The binder covers a loop-rich surface of PurS, a subunit of phosphoribosylformylglycinamidine synthase from Actinomycetota. Two neighboring loops present isoleucine, proline, valine and phenylalanine side chains, with an asparagine among them and charged residues at the rim. All structures and binding effects described here come from computational prediction, not measurement.

Target sequence: MIFACLVDVQLRPGIADPQGSTIERSAGALGFPGVSGVRVGKSIRFDLEAVDEHAARAEVEDLCAKFLTNPVIETAAISLHAAAE

Starting minibinder, the first parent sequence: SNLSEEQIEAAFEVMGLSEDDQALFRQFVEELGEEFEVKASIDDFWAEYENYTLILDADANPYALEQLGEDEFVQTDFDSLEELIEYARELVQ

Modelled complex:
Amino acid sequence: MIFACLVDVQLRPGIADPQGSTIERSAGALGFPGVSGVRVGKSIRFDLEAVDEHAARAEVEDLCAKFLTNPVIETAAISLHAAAE
Amino acid sequence: SNLSEEQIEAAFEVMGLSEDDQALFRQFVEELGEEFEVKASIDDFWAEYENYTLILDADANPYALEQLGEDEFVQTDFDSLEELIEYARELVQ
């Protein structure tokens, strides 16, 4: 089966986000002073061939732990859907 | 504890590190790689020693995290990888 995978990588609470801070400051300067708490993350999308959803989730979790994230500073939220054909 | 050459090269390509920063990272691994466990992802290098984590980021200043609790960190920022490496040397003394 083919699974459409979305991995949403975000910085953990309490980890500084200089890019988010820059965006927040720029938003204020551009006339959006109500913008605050800007956090920048990564959205990683891919297709995965697996026998079932349980196997797909296990493989994506392993990929996150080994390659897609730094687990000291990041968390990952995984979304999986079987690709309709 | 040490990264393979394949992992290092892959991370260099993704992160777009300058030649000078690549040289400093390799110096870190050679000099301190026995004390620090060096790790990588597609867009980050970091090194762990006791409750310290050193974050090597190509697009931002490098920094160190001292972990005091599960979600409690003290962060020290550096202006360069050279300053981070000096900090690392003092940690392992």

## Trial 1

D44E/W46F/D71L is predicted to diminish binding. In the parent, binder D44 hydrogen-bonds to target N70, W46 rests against target N70 and P71, and D71 forms a salt bridge with target R12. The variant cannot be placed reliably, so the fate of these contacts is unknown.

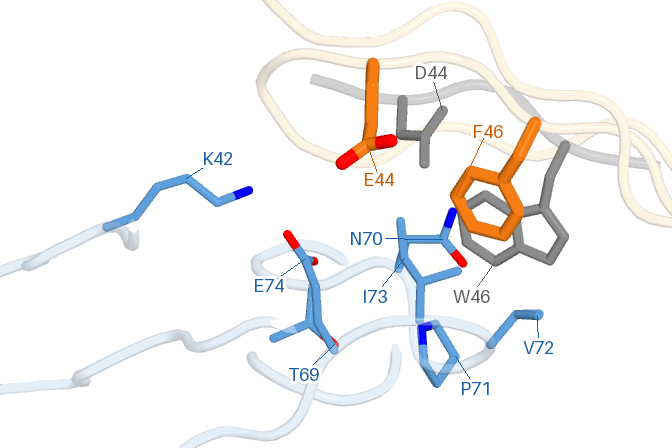
W46F and D44E near target N70 and P71, with old side chains in gray, new ones in orange and target residues in blue. Throughout, dashed lines are the polar contacts of just the one model drawn; a bond that most other predictions lack is treated as absent in the text.

## Trial 2

W46L/D71L is predicted to destabilize the complex greatly, and its pose is uncertain. D71L also appears in the milder first trial, so leucine may cover target N70 and P71 less well than an aromatic ring, although the variants also differ at binder position 44.

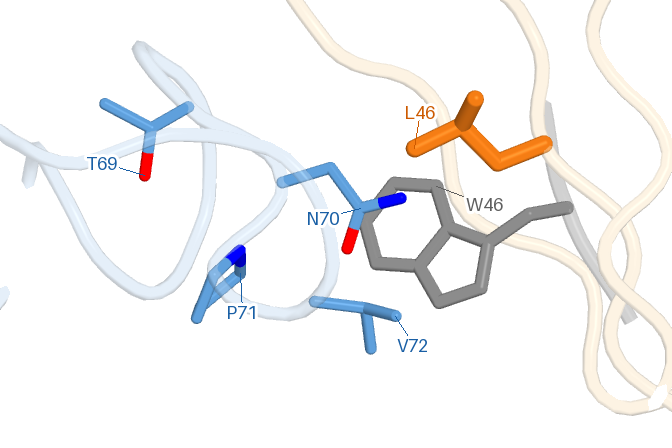
W46L beside target T69, N70, P71 and V72.

## Trial 3

D71M/Q75E is predicted to leave binding about unchanged, and the parent is kept. Binder M71 gives up the salt bridge to target R12, while position 75 still grazes target A16. Binder E70 loses its backbone hydrogen bond to R12, and L65 its packing against target I15. The R12 interactions therefore appear dispensable here.

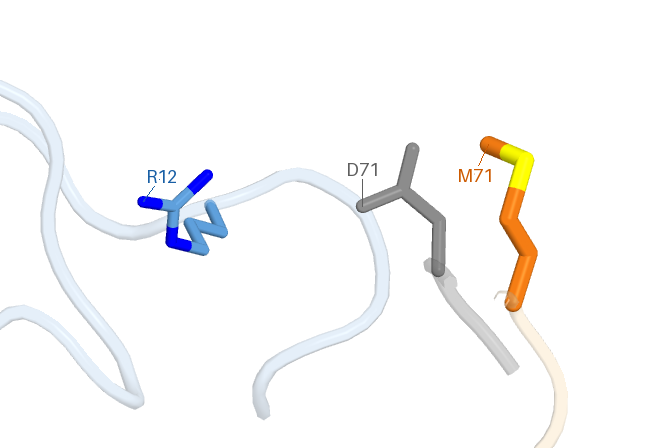
D71M beside target R12.

## Trial 4

W46Y/E48L is predicted to boost binding and becomes the parent sequence. Like tryptophan, binder Y46 lies against target N70 and P71, while position 48 remains at the fringe of target V72. Binder L65 loosens from target I15. Tyrosine may fit better, or leucine may suit the nonpolar V72 better than a carboxylate, but the contacts do not decide this.

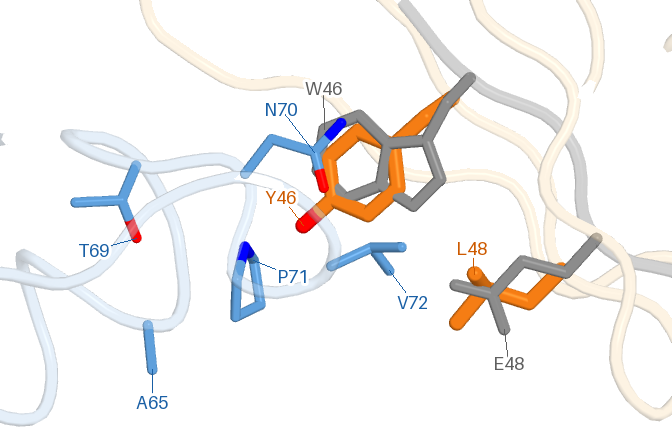
W46Y and E48L near target N70, P71 and V72.

## Trial 5

With D43S/Y46W, the complex is predicted to be destabilized. Binder position 43 trades a salt bridge with target K42 for a hydrogen bond, though it sheds a like-charge approach to target E74. The restored tryptophan still meets target N70 and P71, and binder E70 loses its bond to target R12. Either replacement could be responsible.

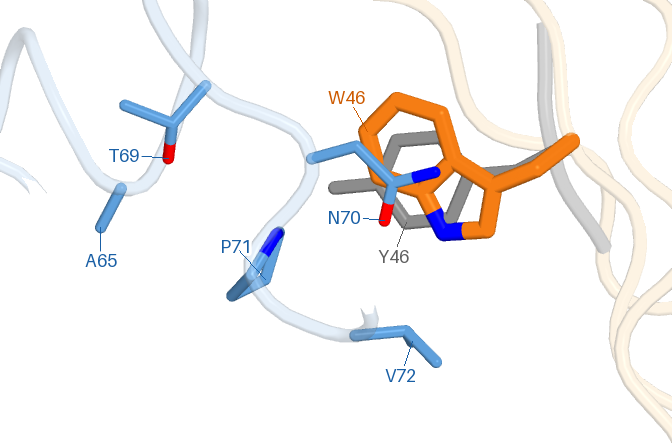
Y46W beside target N70 and P71.

## Trial 6

L48F/D71E is predicted to diminish binding sharply. The parent's L48 only brushes target V72, and its D71 contacts target R12 and P13. No dependable pose emerges. Since glutamate keeps the charge, added length at binder position 71 or bulk at 48 may be the difficulty.

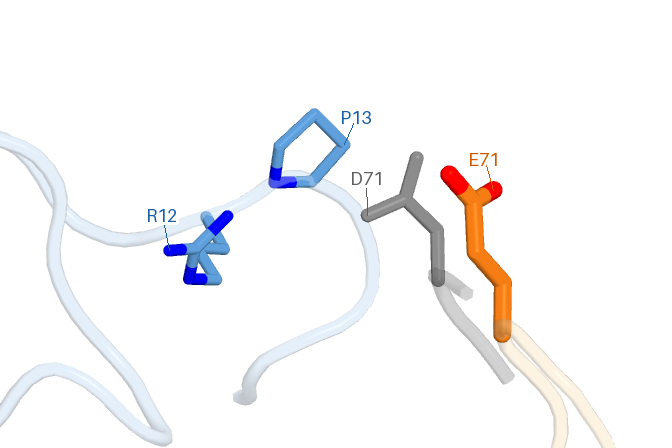
D71E beside target R12 and P13.

## Trial 7

Y46M/L65F/Q67M is predicted to destabilize the complex severely. Binder F65 now presses against target I15 and I73, and M67 against target V72, both from formerly marginal positions. However, binder M46 contacts N70 and V72 instead of N70 and P71, and the binder's S41 and E70 lose their holds on target T69 and R12. New nonpolar contacts apparently cannot offset these losses, which include ring packing against proline.

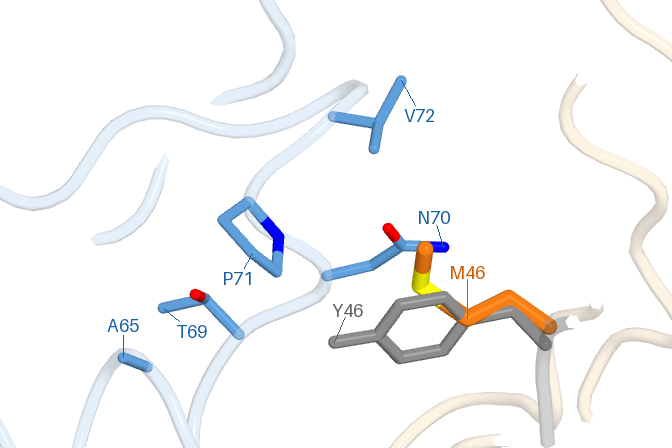
Y46M near target N70, P71 and V72.

## Trial 8

Y63Q/D71G/Q75R is predicted to diminish binding. Binder position 63 loses a light contact with target I73, position 71 lets go of target R12 and P13, and R75 stays marginal at target A16. The hydrogen bonds from binder D44 to target N70 and binder E70 to target R12 also disappear. Given trial 3, the N70 bond may be the costlier loss.

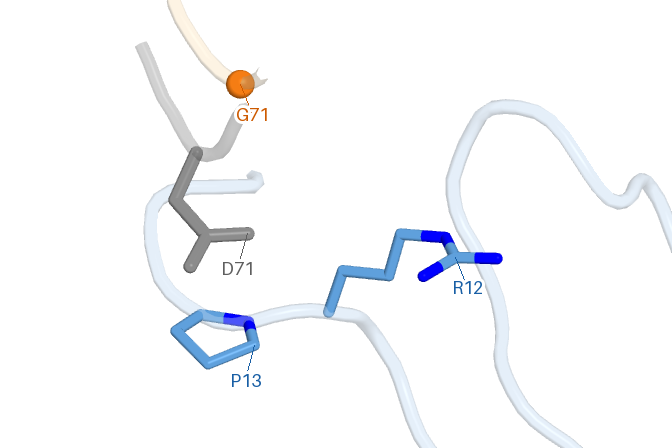
D71G near target R12 and P13.

## Trial 9

For T53E/F73Y, binding is predicted to be greatly diminished. The parent's T53 and F73 cover target V72 and I15, respectively. The variant has no trustworthy pose, but a carboxylate or an added hydroxyl could be costly to bury against these nonpolar residues.

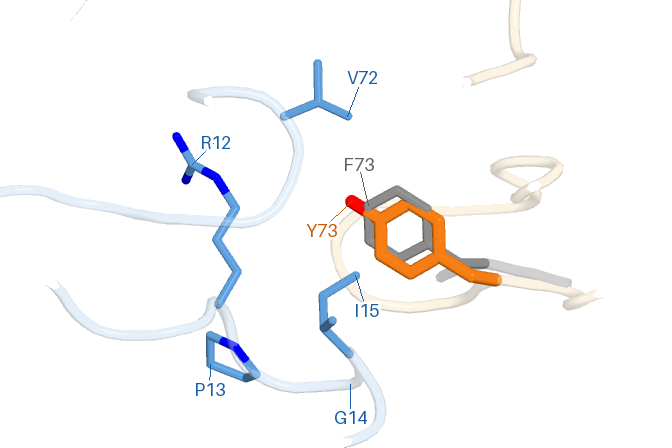
F73Y near target I15 and V72.

## Trial 10

I55L/L65I/F73M is predicted to destabilize the complex markedly and leaves the pose unresolved. In the parent, binder I55 and L65 lightly touch target I73 and its surroundings, while F73 sits against target I15. All the replacements remain hydrophobic, suggesting that shape matters on these binder strands.

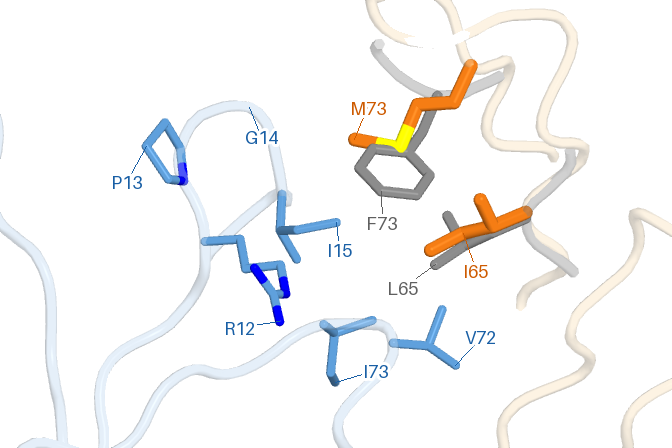
F73M and L65I near target I15, V72 and I73.

## Trial 11

S41L/I55N/F73Y is predicted to diminish binding substantially, with no reliable placement. Leucine enlarges binder S41, which fits against target T69 and N70, and asparagine makes position 55 polar near target I73. F73Y again accompanies a large loss, but is never tested alone.

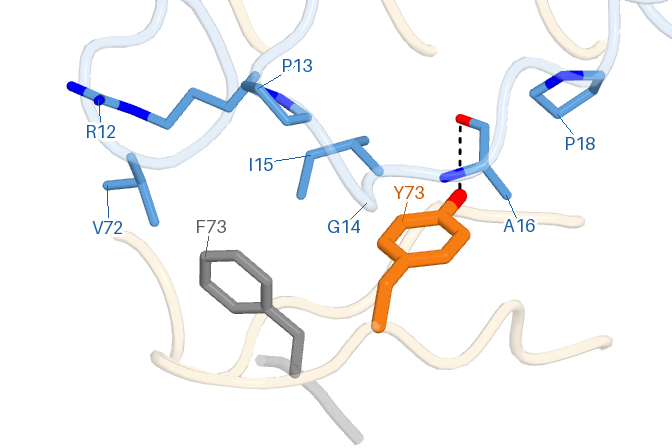
F73Y beside target P13, G14 and I15.

## Trial 12

S41K/Y46H is predicted to destabilize the complex greatly. A long, charged lysine replaces the binder serine beside target T69, and a smaller, more polar ring replaces the tyrosine over target P71. Both parent residues touch target N70, so that region may be disturbed, although the new pose is too uncertain to tell.

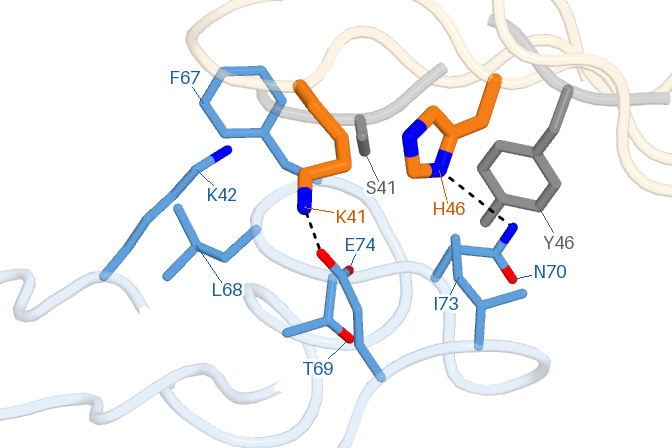
S41K and Y46H near target T69 and N70.

## Trial 13

I42L/T53V/F73L is predicted to diminish binding. Binder L42 keeps the backbone hydrogen bond to target F67 and the contact with L68, and adds packing against F67. Binder V53 still covers target V72. However, L73 scarcely reaches target I15, and binder E70 loses its bond to target R12. Reduced coverage of I15 is a plausible cause.

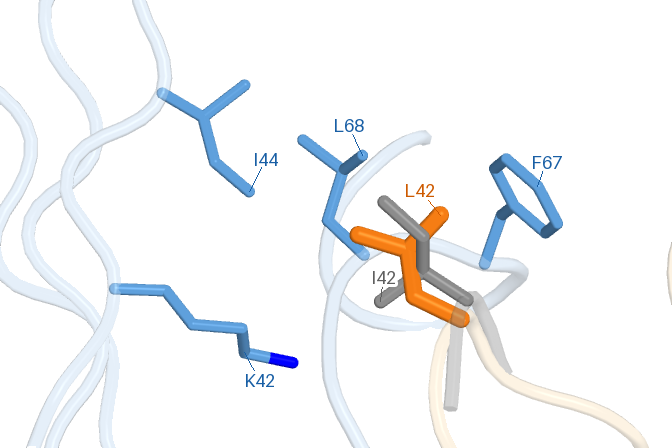
I42L near target K42, F67 and L68.

## Trial 14

With A40M/T53M, the complex is predicted to be strongly destabilized. Binder A40 skims target K66 and F67, and T53 meets target V72. Long methionines may crowd these sites, but no credible pose is available to show it.

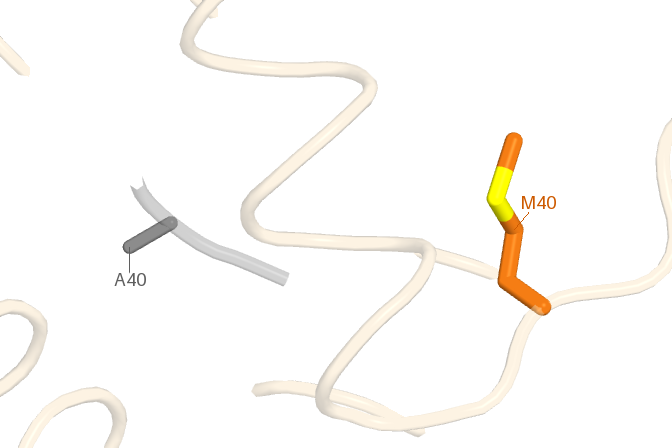
A40M laid onto the earlier design's pose, with no target residue close enough to be drawn.

## Trial 15

S41G/Y63T is predicted to diminish binding steeply, and the placement is uncertain. Glycine removes the binder side chain that meets target T69 and N70 and may loosen the loop. Threonine removes a ring that only grazes target I73 but might support the binder's fold.

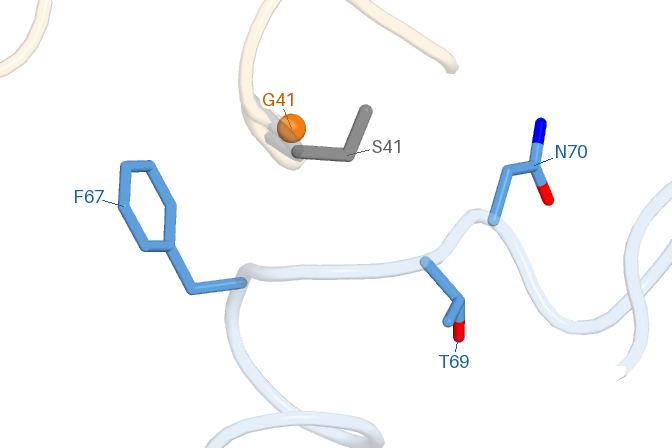
S41G beside target F67, T69 and N70.

## Trial 16

I42V/D43Q/Y46R is predicted to destabilize the complex severely. The replacements shorten the binder side chain against target L68, remove the charge paired with target K42, and put a cation in place of the ring over target P71. Without a dependable pose, their contributions cannot be separated.

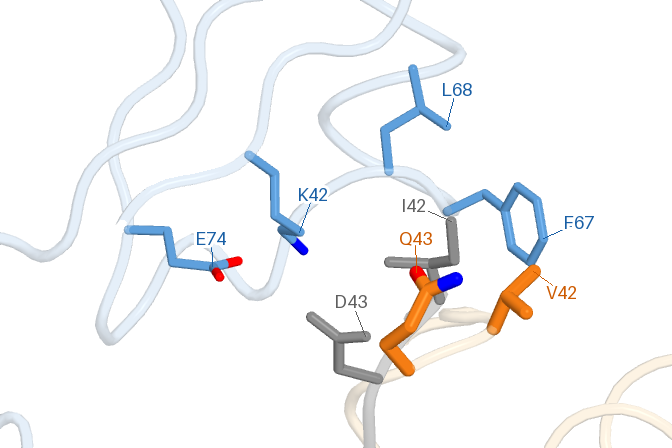
D43Q and I42V laid onto the earlier design's pose, near target K42, F67, L68 and E74.

## Trial 17

M15Q/F25N/I42T is predicted to boost binding greatly and is carried forward. Binder T42 keeps the backbone hydrogen bond to target F67 and the contact with L68. It adds packing against F67 and hydrogen bonds to target K42 and the L68 backbone, which suits a small side chain bearing a hydroxyl.

Binder positions 15 and 25 make no persistent target contact before or after, yet binder A10 and V14 now reach target F67. The polar replacements may let the binder's first helix shift, so threonine cannot take sole credit.

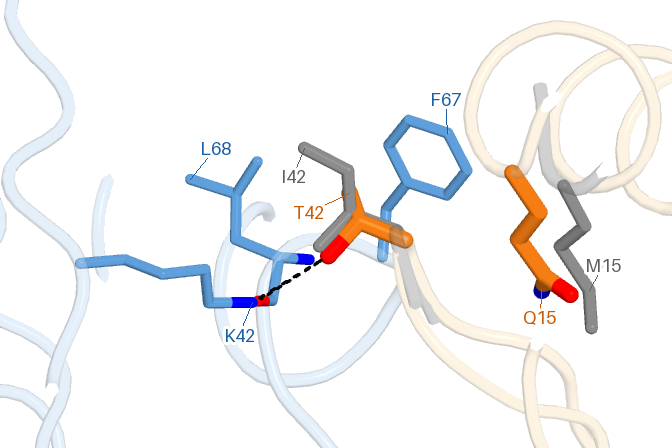
I42T and M15Q, with target K42, F67 and L68.

## What the target favors

The best design combines M15Q/F25N/I42T/W46Y/E48L. It has a confidently modelled interface and is predicted to bind far better than the start.

Final sequence: SNLSEEQIEAAFEVQGLSEDDQALNRQFVEELGEEFEVKASTDDFYALYENYTLILDADANPYALEQLGEDEFVQTDFDSLEELIEYARELVQ

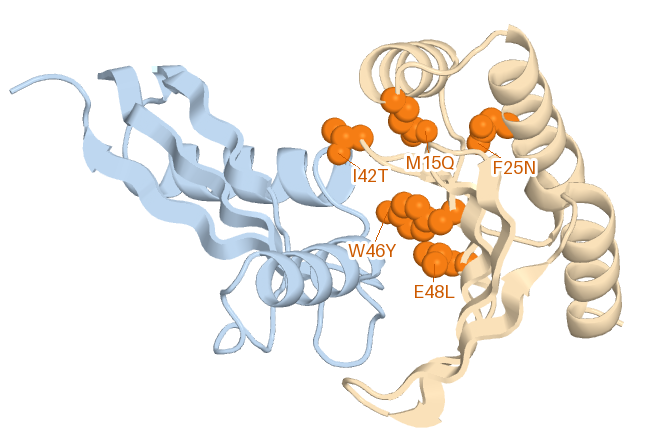
The final complex, with the target in pale blue, the binder in pale orange and side chains that differ from the start as orange spheres.

The predictions favor a binder whose residues 41–46 follow the target's F67–P71 loop, although no replacement was tested alone. This means a small serine at 41 against target T69, and threonine at 42 to hydrogen-bond with target K42 and the loop backbone. Aspartates at 43 and 44 engage target K42 and N70, and an aromatic ring at 46, tyrosine in the best design, covers P71.

Around this segment, the predictions favor a compact residue at binder position 53 against target V72, phenylalanine at 73 against target I15, and nonpolar A10 and V14 against target F67. The salt bridge to target R12 appears optional and is absent from the final model, where binder D71 rests against P13. They disfavor variants with long side chains at binder positions 41 or 53, glycine at 41, a nonaromatic residue or histidine at 46, or any tested substitute for F73.